# Shaping a minibinder against a phage tail tube domain

The starting design is an 84-residue minibinder that lays two helices against its target, a bacterial protein annotated as containing a lambda phage tail tube N-terminal domain.

Target sequence: MSSLGVAGVGTLFRRWSGTEWDVVEEIKSITGPSPTRSTIDLTSLQSTDKYREFGAGFRDSGTVVLELIFRRDTYTTMKDDFEDDDLQNYEIVFPDAESTNLEFEGLVTEIPLTCPPDDAITFSVTIKISGKVEINSGSESNSPG

Starting binder sequence: SEAESEQRLDFLEFLLDDVQELVEDIEEGDPEDEDAREDFEDDLAFSQNAAAAIRQQEAFFDPEQRALYAESKRLIAEAEALLQ

Computed backbone of the complex, before any changes:
Amino acid sequence: MSSLGVAGVGTLFRRWSGTEWDVVEEIKSITGPSPTRSTIDLTSLQSTDKYREFGAGFRDSGTVVLELIFRRDTYTTMKDDFEDDDLQNYEIVFPDAESTNLEFEGLVTEIPLTCPPDDAITFSVTIKISGKVEINSGSESNSPG
Amino acid sequence: SEAESEQRLDFLEFLLDDVQELVEDIEEGDPEDEDAREDFEDDLAFSQNAAAAIRQQEAFFDPEQRALYAESKRLIAEAEALLQ
């Protein structure tokens, strides 16, 4: 749980349909992006004091996890993305004055269903981000590409 | 609750339609198409998992919901037999 600490009422999650951004309905929560960075162990003969030395590795934008209330249309949309081998385009749109958004490409990798005996049916969607997350304003609305 | 029961019905209708389409697709498919067979097996696994998930609410099924579930299970078994 990291970069969505300001997410609240009015935050949207949208997916690119090929022609327009469509809002994904029934989202209970959005978690992520959760970027990490690996390190490269550079410990060598230069490390004379028995402490490890490290260099910077590749950045990984991490994942976004959605929790949704089940509806057939919403579930089918995300299941179609799960079955699609191509990267899909997504964005998180914040309800600030500039409509700041986080735009990224990703693959849906998990869509587990939860059917508790005495509560609403929900499902979770895990999206593995490929590449970097772009931070834009809504006035700079762009087609993915 | 009433909202939960409506959602359960929607889920069960989805499951039935999904498995019904799967059986039809298997029956219309080329039995020698190995790529199609892998896709059908993946679709079957999703249907099996969905059925297992909704079974957790079985105590709350009304008669319509139970009928949908039973038919879905019958169709899952049919799909399993067709893919053997």
């Amino acid at each position: 749980m990291s970069s969505l600490g300001v997410a609240g009422v009015g935050t949207l999650f949208r997916r690119w349909s090929g022609t327009e951004w469509d809002v994904v309905e029934e989202i209970k929560s959005i978690t992520g992006p959760s970027p990490t960075r690996s390190t490269i162990d550079l410990t060598s003969l230069q490390s004379t004091d028995k402490y490890r030395e490290f260099g910077a590795g590749f950045r990984d934008s991490g994942t976004v996890v959605l929790e949704l209330i089940f509806r057939r249309d919403t579930y089918t949309t995300m299941k179609d993305d799960f079955e699609d081998d191509d990267l899909q385009n997504y964005e998180i749109v914040f309800p600030d004055a500039e409509s700041t958004n986080l735009e990224f490409e990703g693959l849906v990798t998990e869509i587990p269903l939860t059917c508790p005996p005495d509560d609403a049916i929900t499902f979770s969607v895990t999206i593995k981000i490929s590449g970097k997350v772009e931070i834009n304003s809504g006035s700079e609305s762009n087609s993915p590409g | 609750s009433e909202a939960e029961s409506e959602q359960r019905l929607d889920f069960l209708e989805f499951l039935l339609d999904d498995v019904q389409e799967l059986v039809e697709d298997i029956e219309e498919g080329d039995p020698e198409d190995e790529d199609a067979r892998e896709d059908f097996e993946d679709d079957l696994a999703f249907s099996q998992n969905a059925a297992a998930a909704i079974r957790q609410q079985e105590a709350f099924f009304d008669p319509e919901q139970r009928a949908l579930y039973a038919e879905s299970k019958r169709l899952i078994a049919e799909a399993e037999a067709l893919l053997q």

The binder's first helix runs from the target's Asp119, across Ile121 and Phe70, to Arg72. Its second helix reaches from the target's Lys79 to a proline-rich loop around Pro116. Below, residues numbered 60 or lower are the binder's, and those numbered 69 or higher are the target's.

All structures and binding effects here come from computation, not from experiment. Each trial mutates the running best and is compared with it.

## From the proline loop to Arg72

The binder's Gln57 hydrogen-bonds to the target's backbone at Pro116 and Asp119 and rests against Pro116, Pro117 and Ile121. What does Gln57→Tyr do? Computed binding goes down, and the binder cannot be placed reliably. The rigid ring probably cannot reproduce the amide's fit to this loop.

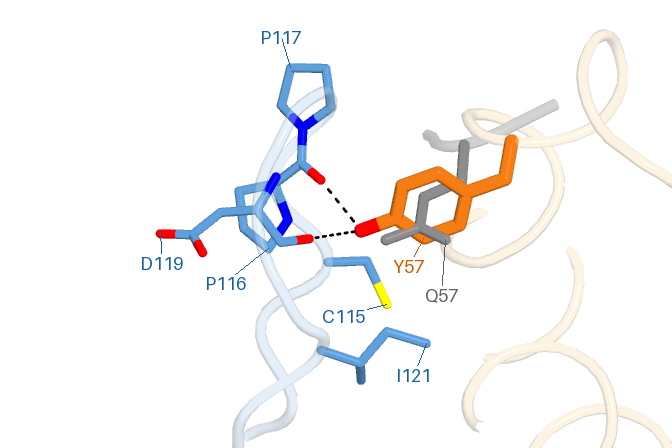
Gln57→Tyr beside the target's Pro116, Pro117 and Asp119, with the old side chain gray, the new one orange and target residues blue. Only one of the repeated predictions is pictured each time, with dashes for its possible hydrogen bonds; only those that persist from model to model count as bonds in the text.

Asp10 forms a hydrogen bond with the backbone of the target's Arg72. How does Asp10→Ala fare? Computed binding holds about level, so the starting design stays. Alanine loses the bond and only grazes Phe70, suggesting that aspartate's bond contributes little overall.

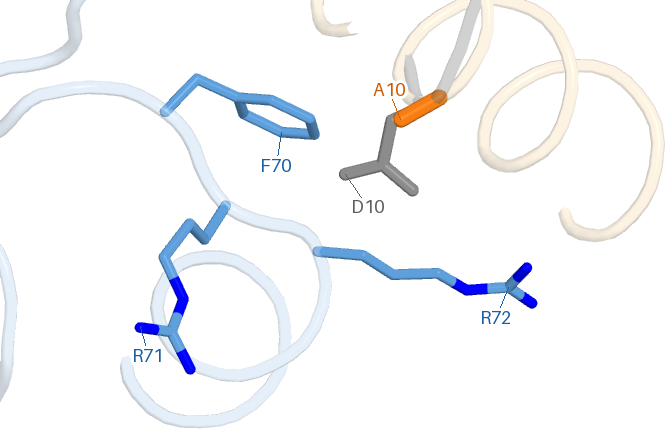
Asp10→Ala near the target's Phe70, Arg71 and Arg72.

Phe11 nestles among the target's Phe70, Leu113, Cys115 and Ile121, while Asp17 makes a salt bridge with Arg72. What follows from Phe11→Lys + Asp17→Pro? Computed binding goes down sharply, with no dependable binding position. Either mutation could be responsible: lysine brings charge into a hydrophobic patch, and proline removes the salt bridge and tends to break helices.

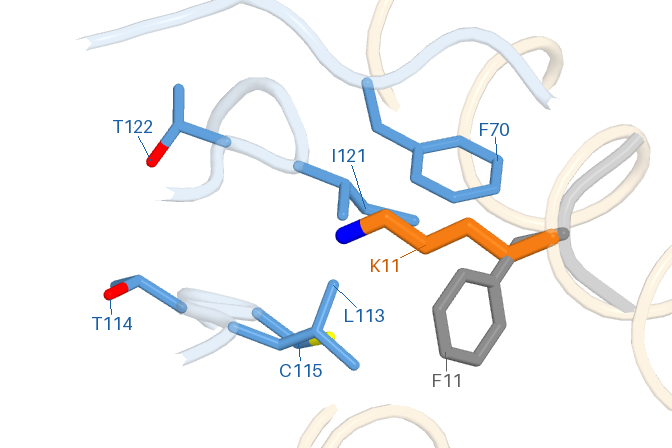
Phe11→Lys, laid onto the earlier design's pose, with the target's Phe70, Leu113, Cys115 and Ile121.

Return to Asp10 and its bond to the Arg72 backbone. What about Asp10→Glu? This time computed binding goes up, and the variant becomes the running best. Glutamate keeps the bond and also lies against Arg72. Its extra carbon likely provides contact that neither aspartate nor alanine can reach.

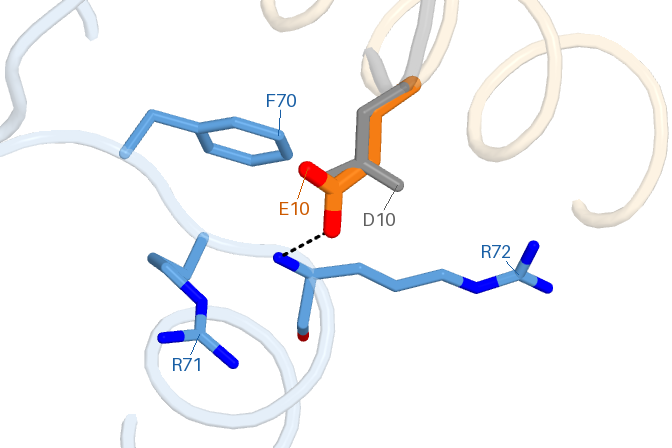
Asp10→Glu with the target's Phe70, Arg71 and Arg72.

## Around Phe70, Ile121 and Pro117

Gln7 hydrogen-bonds to the target's backbone at Phe70 and Ile121, touching both residues and Ala120. Where does Gln7→Met lead? Computed binding goes down. Methionine still meets Ala120 and Ile121, but both bonds disappear and several contacts shift elsewhere. Those backbone groups probably need a polar partner.

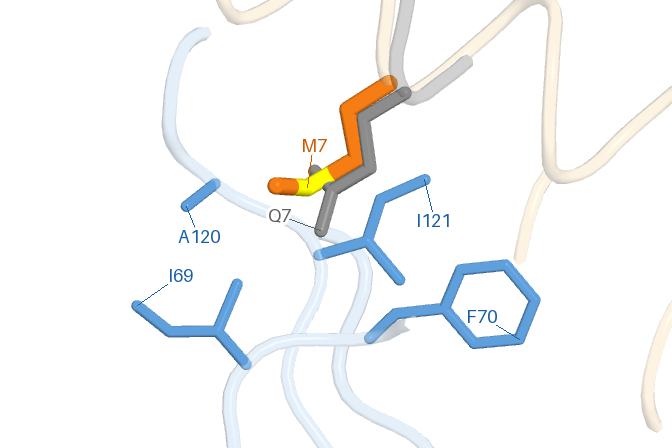
Gln7→Met among the target's Ile69, Phe70, Ala120 and Ile121.

In the running best, Phe11 touches the target's Phe70, Leu113 and Ile121. How does the site respond to Phe11→Trp? With a large drop in computed binding, and an uncertain placement. Tryptophan is also aromatic and hydrophobic, so its greater bulk is the likely problem.

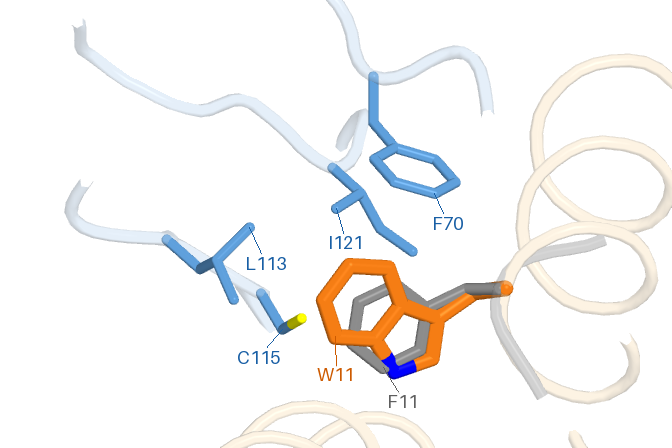
Phe11→Trp with the target's Phe70, Leu113, Cys115 and Ile121.

Phe60 leans on the target's Pro117. Does Phe60→Tyr change anything? Computed binding scarcely moves, and phenylalanine stays. Tyrosine keeps the proline contact and also touches Asp118. Either ring can apparently cover the proline, with little gained from the hydroxyl.

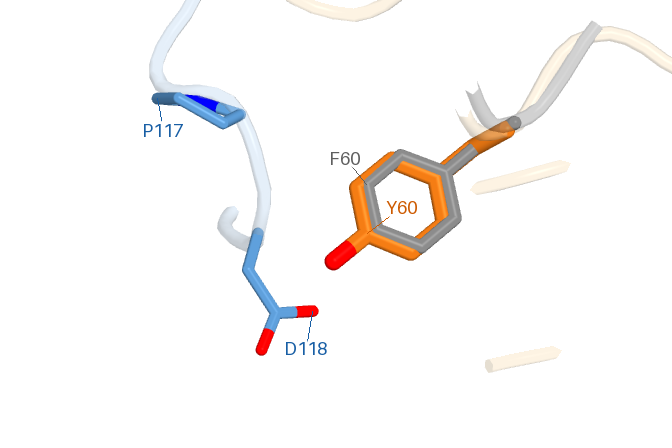
Phe60→Tyr next to the target's Pro117 and Asp118.

Phe11 occupies the patch beside the target's Phe70, and Phe46 rests against Tyr75 and Lys79. What comes of Phe11→Gln + Phe46→Ser? Down goes computed binding, by a wide margin, and no trustworthy arrangement emerges. Each helix trades a ring for a smaller polar group, probably giving up hydrophobic contact, though the two effects cannot be separated.

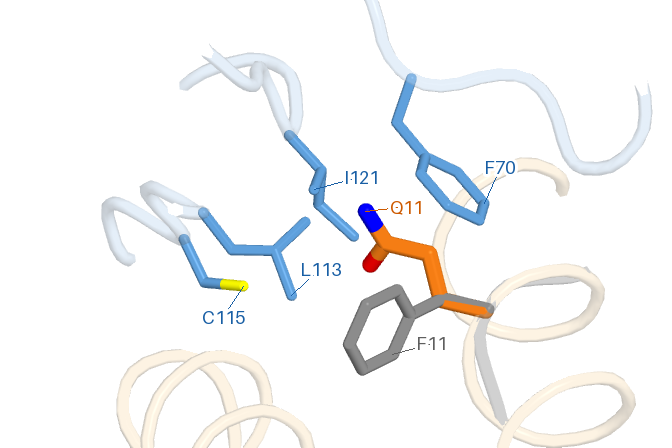
Phe11→Gln, laid onto the earlier design's pose, with the target's Phe70, Leu113, Cys115 and Ile121.

Gln57 now bonds to the target's Pro116 backbone and touches Pro117 and Ile121. How does Gln57→Leu compare? Computed binding goes down. Leucine contacts Cys115, Pro116, Pro117 and Ile121 but cannot hydrogen-bond. Elsewhere, Phe14 loses touch with Phe70, and Ala53 with Cys115. Nonpolar contact here seems a poor substitute for the amide.

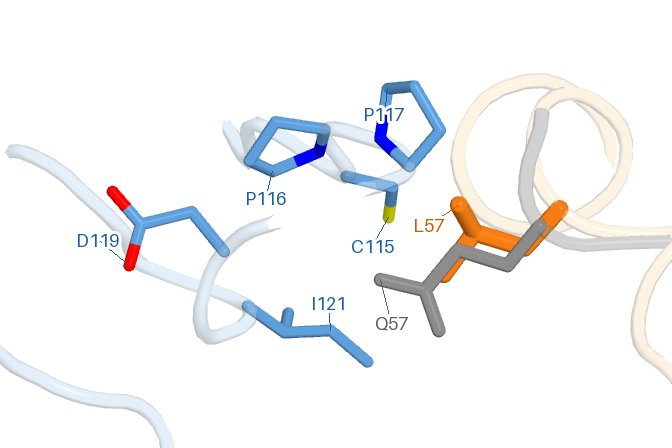
Gln57→Leu with the target's Cys115, Pro116, Pro117, Asp119 and Ile121.

## The target's helix and its acidic loop

Phe14 lies against the target's Phe70, Arg72 and Tyr75, whereas Val19 has no lasting target contact. What happens with Phe14→Trp + Val19→Ser? Computed binding goes up, making this the running best. Trp14 meets Arg72, Tyr75 and Lys79, Phe46 picks up Ile111, and Ser19 stays clear of the target. A broader ring against the target's helix is a plausible explanation, but neither mutation is tested alone.

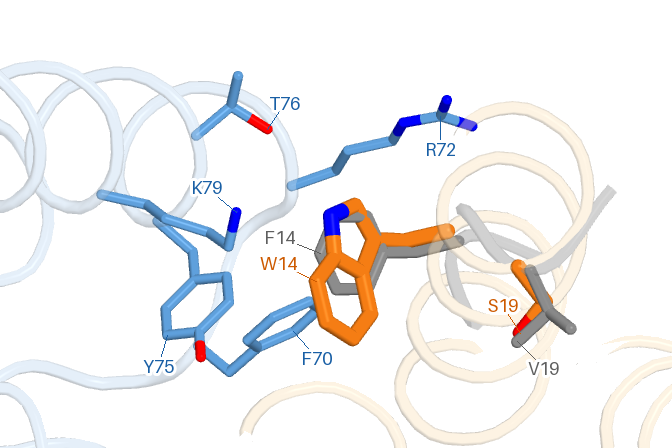
Phe14→Trp + Val19→Ser, with the target's Phe70, Arg72, Tyr75 and Lys79.

Asp17 both touches the target's Arg72 and pairs with its charge, while Phe46 spans Tyr75, Lys79 and Ile111. What is the effect of Asp17→Glu + Phe46→Val? A steep fall in computed binding. Glu17 keeps the salt bridge but not the close packing, and Val46 only brushes Lys79. The missing ring looks the likelier cause, although both mutations may contribute.

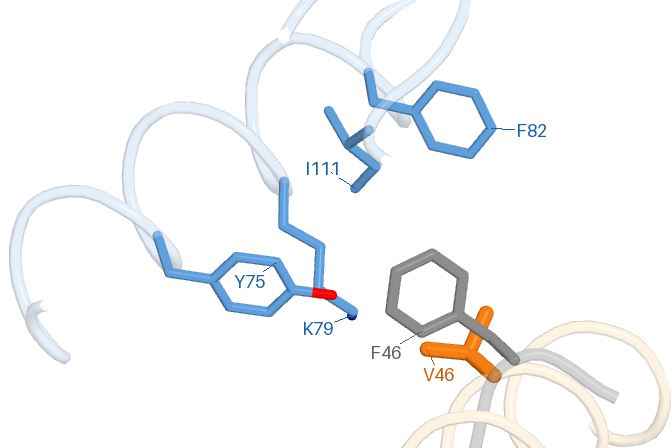
Phe46→Val near the target's Tyr75, Lys79, Phe82 and Ile111.

Glu4 sits against the target's Asp119, negative charge beside negative charge. Phe11 contacts Phe70, Leu113, Cys115 and Ile121. How does Glu4→Gln + Phe11→Lys turn out? Computed binding goes far down, and the binder's position becomes uncertain. Glutamine should ease the repulsion, so suspicion falls on burying lysine, a mutation shared with an earlier steep drop.

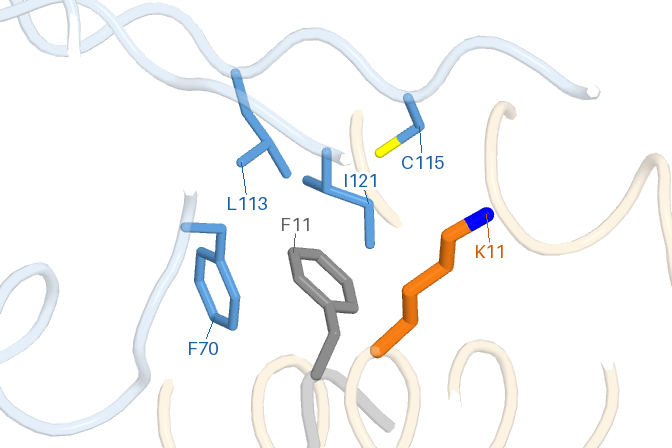
Phe11→Lys with the target's Phe70, Leu113, Cys115 and Ile121.

Glu4 is therefore still beside the target's Asp119. What does Glu4→Leu bring? Computed binding goes up, and leucine joins the running best. It touches Asp119 and Ala120, and Gln7 regains contact with Ala120. Removing the repulsion and adding nonpolar surface probably both help.

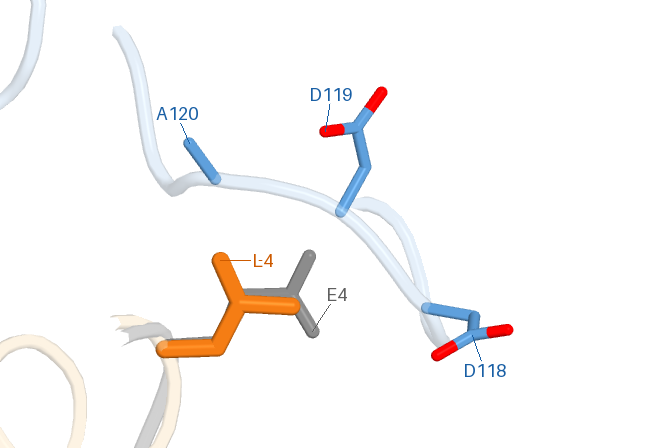
Glu4→Leu beside the target's Asp118, Asp119 and Ala120.

## Along the binder's two helices

Gln7 holds its bonds to the target's Phe70 and Ile121 backbone, and Glu13 just skims Arg72. What results from Gln7→Leu + Glu13→Phe? Computed binding goes down. Leu7 touches Ile69, Phe70, Ala120 and Ile121, and Phe13 settles against Arg72, where Asp17 loses its packing. As with methionine, the missing backbone bonds may explain the decline, though Phe13 could share responsibility.

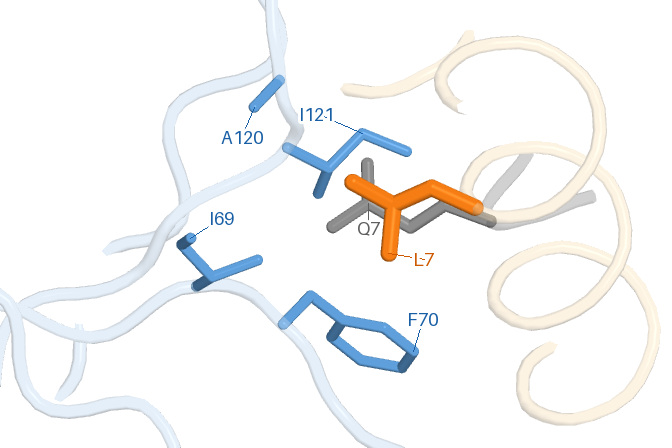
Gln7→Leu among the target's Ile69, Phe70, Ala120 and Ile121.

Phe11 touches the target's Phe70, Leu113 and Ile121, while Ala36 makes no regular contact. Where does Phe11→Ile + Ala36→Glu land? Computed binding is about unchanged, and neither mutation is kept. Ile11 reaches the same residues and Glu36 stays off the target. Small shifts elsewhere include Ala53 and Ile54 leaving Cys115. The patch seems to accept a suitably sized hydrophobic side chain without requiring a ring.

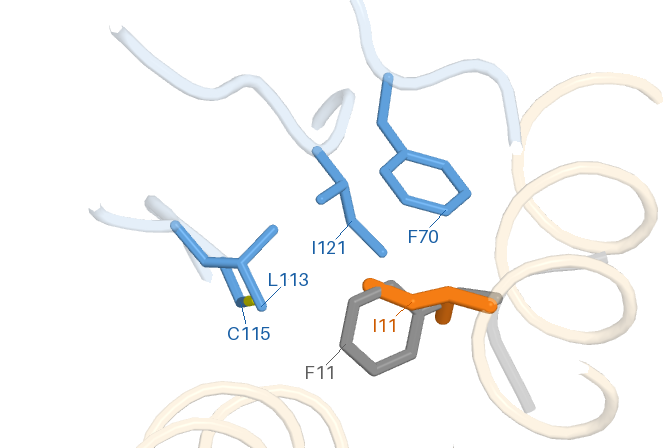
Phe11→Ile with the target's Phe70, Leu113, Cys115 and Ile121.

Ala45 neighbors Phe46 but has no consistent target contact. Does Ala45→Arg matter? Computed binding stays much the same, so alanine remains. Arginine finds no lasting partner on the target either, presumably because this position faces away.

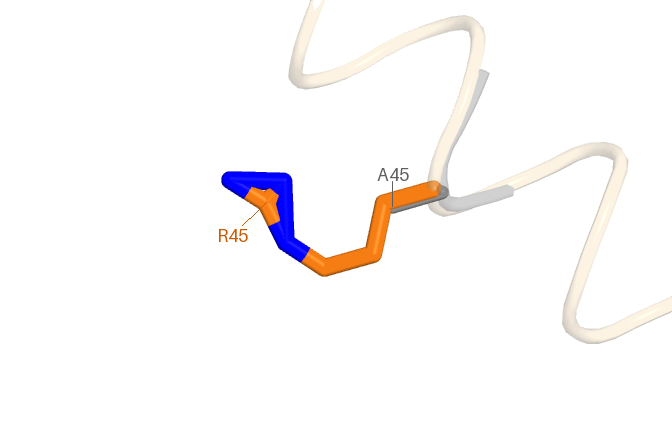
Ala45→Arg, with no target residue close enough to draw.

Glu13 has only a glancing contact with the target's Arg72. Gln57 bonds to the Pro116 and Asp119 backbone and touches Pro117 and Ile121. What does Glu13→Asp + Gln57→Val do? Computed binding goes down. Asp13 remains marginal, while Val57 touches Cys115 and Pro117 without hydrogen bonds. Ala53 also loses Cys115, and Phe60 loses Asp118. The missing amide is the probable cause, consistent with the tyrosine and leucine trials.

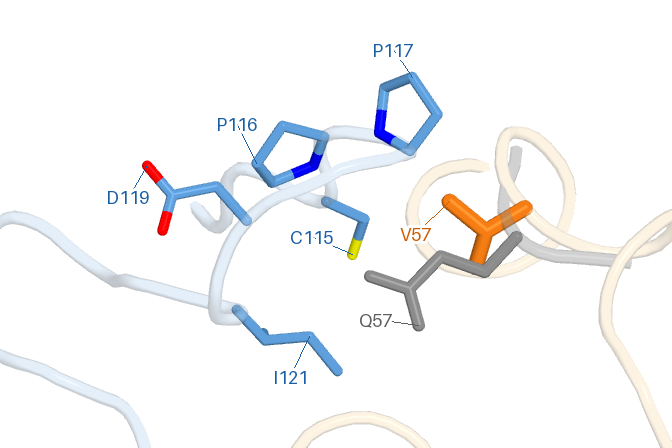
Gln57→Val with the target's Cys115, Pro116, Pro117, Asp119 and Ile121.

## The assembled interface

The overall best design carries Glu4→Leu + Asp10→Glu + Phe14→Trp + Val19→Ser. Its computed binding is far above that of the start, and its interface is predicted with confidence.

Final binder sequence: SEALSEQRLEFLEWLLDDSQELVEDIEEGDPEDEDAREDFEDDLAFSQNAAAAIRQQEAFFDPEQRALYAESKRLIAEAEALLQ

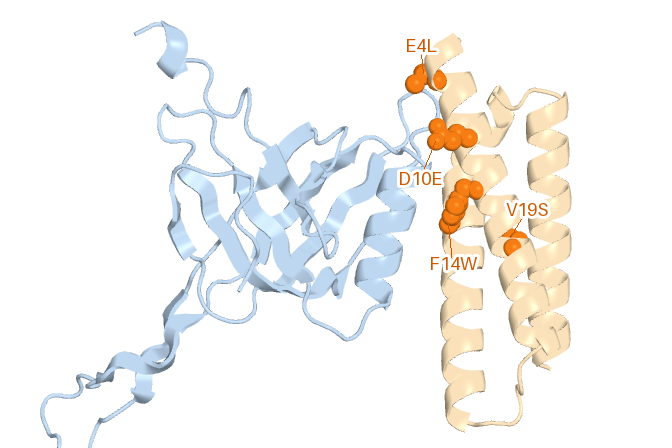
The final complex, with the target pale blue, the binder pale orange and the side chains that differ from the start as orange spheres.

The predictions favor a hydrophobic center alongside hydrogen bonds to the target's backbone. Binder position 11 suits phenylalanine, or apparently isoleucine, against the target's Phe70, Leu113 and Ile121. Glutamine is preferred at position 7, bonding to Phe70 and Ile121, and at position 57, bonding to Pro116 and Asp119.

Along the target's helix, the predictions favor glutamate at 10 and retain aspartate at 17, both engaging Arg72. They also point to large rings, tryptophan at 14 and phenylalanine at 46, although that evidence comes from paired mutations. At the target's acidic loop, leucine is favored at 4, and either phenylalanine or tyrosine serves at 60 against Pro117.

By the same predictions, avoid tryptophan at 11 and probably polar or charged side chains there too. Also avoid small side chains at 46, a negative charge at 4 beside the target's Asp119, and trading either glutamine's hydrogen bonds for hydrophobic contact.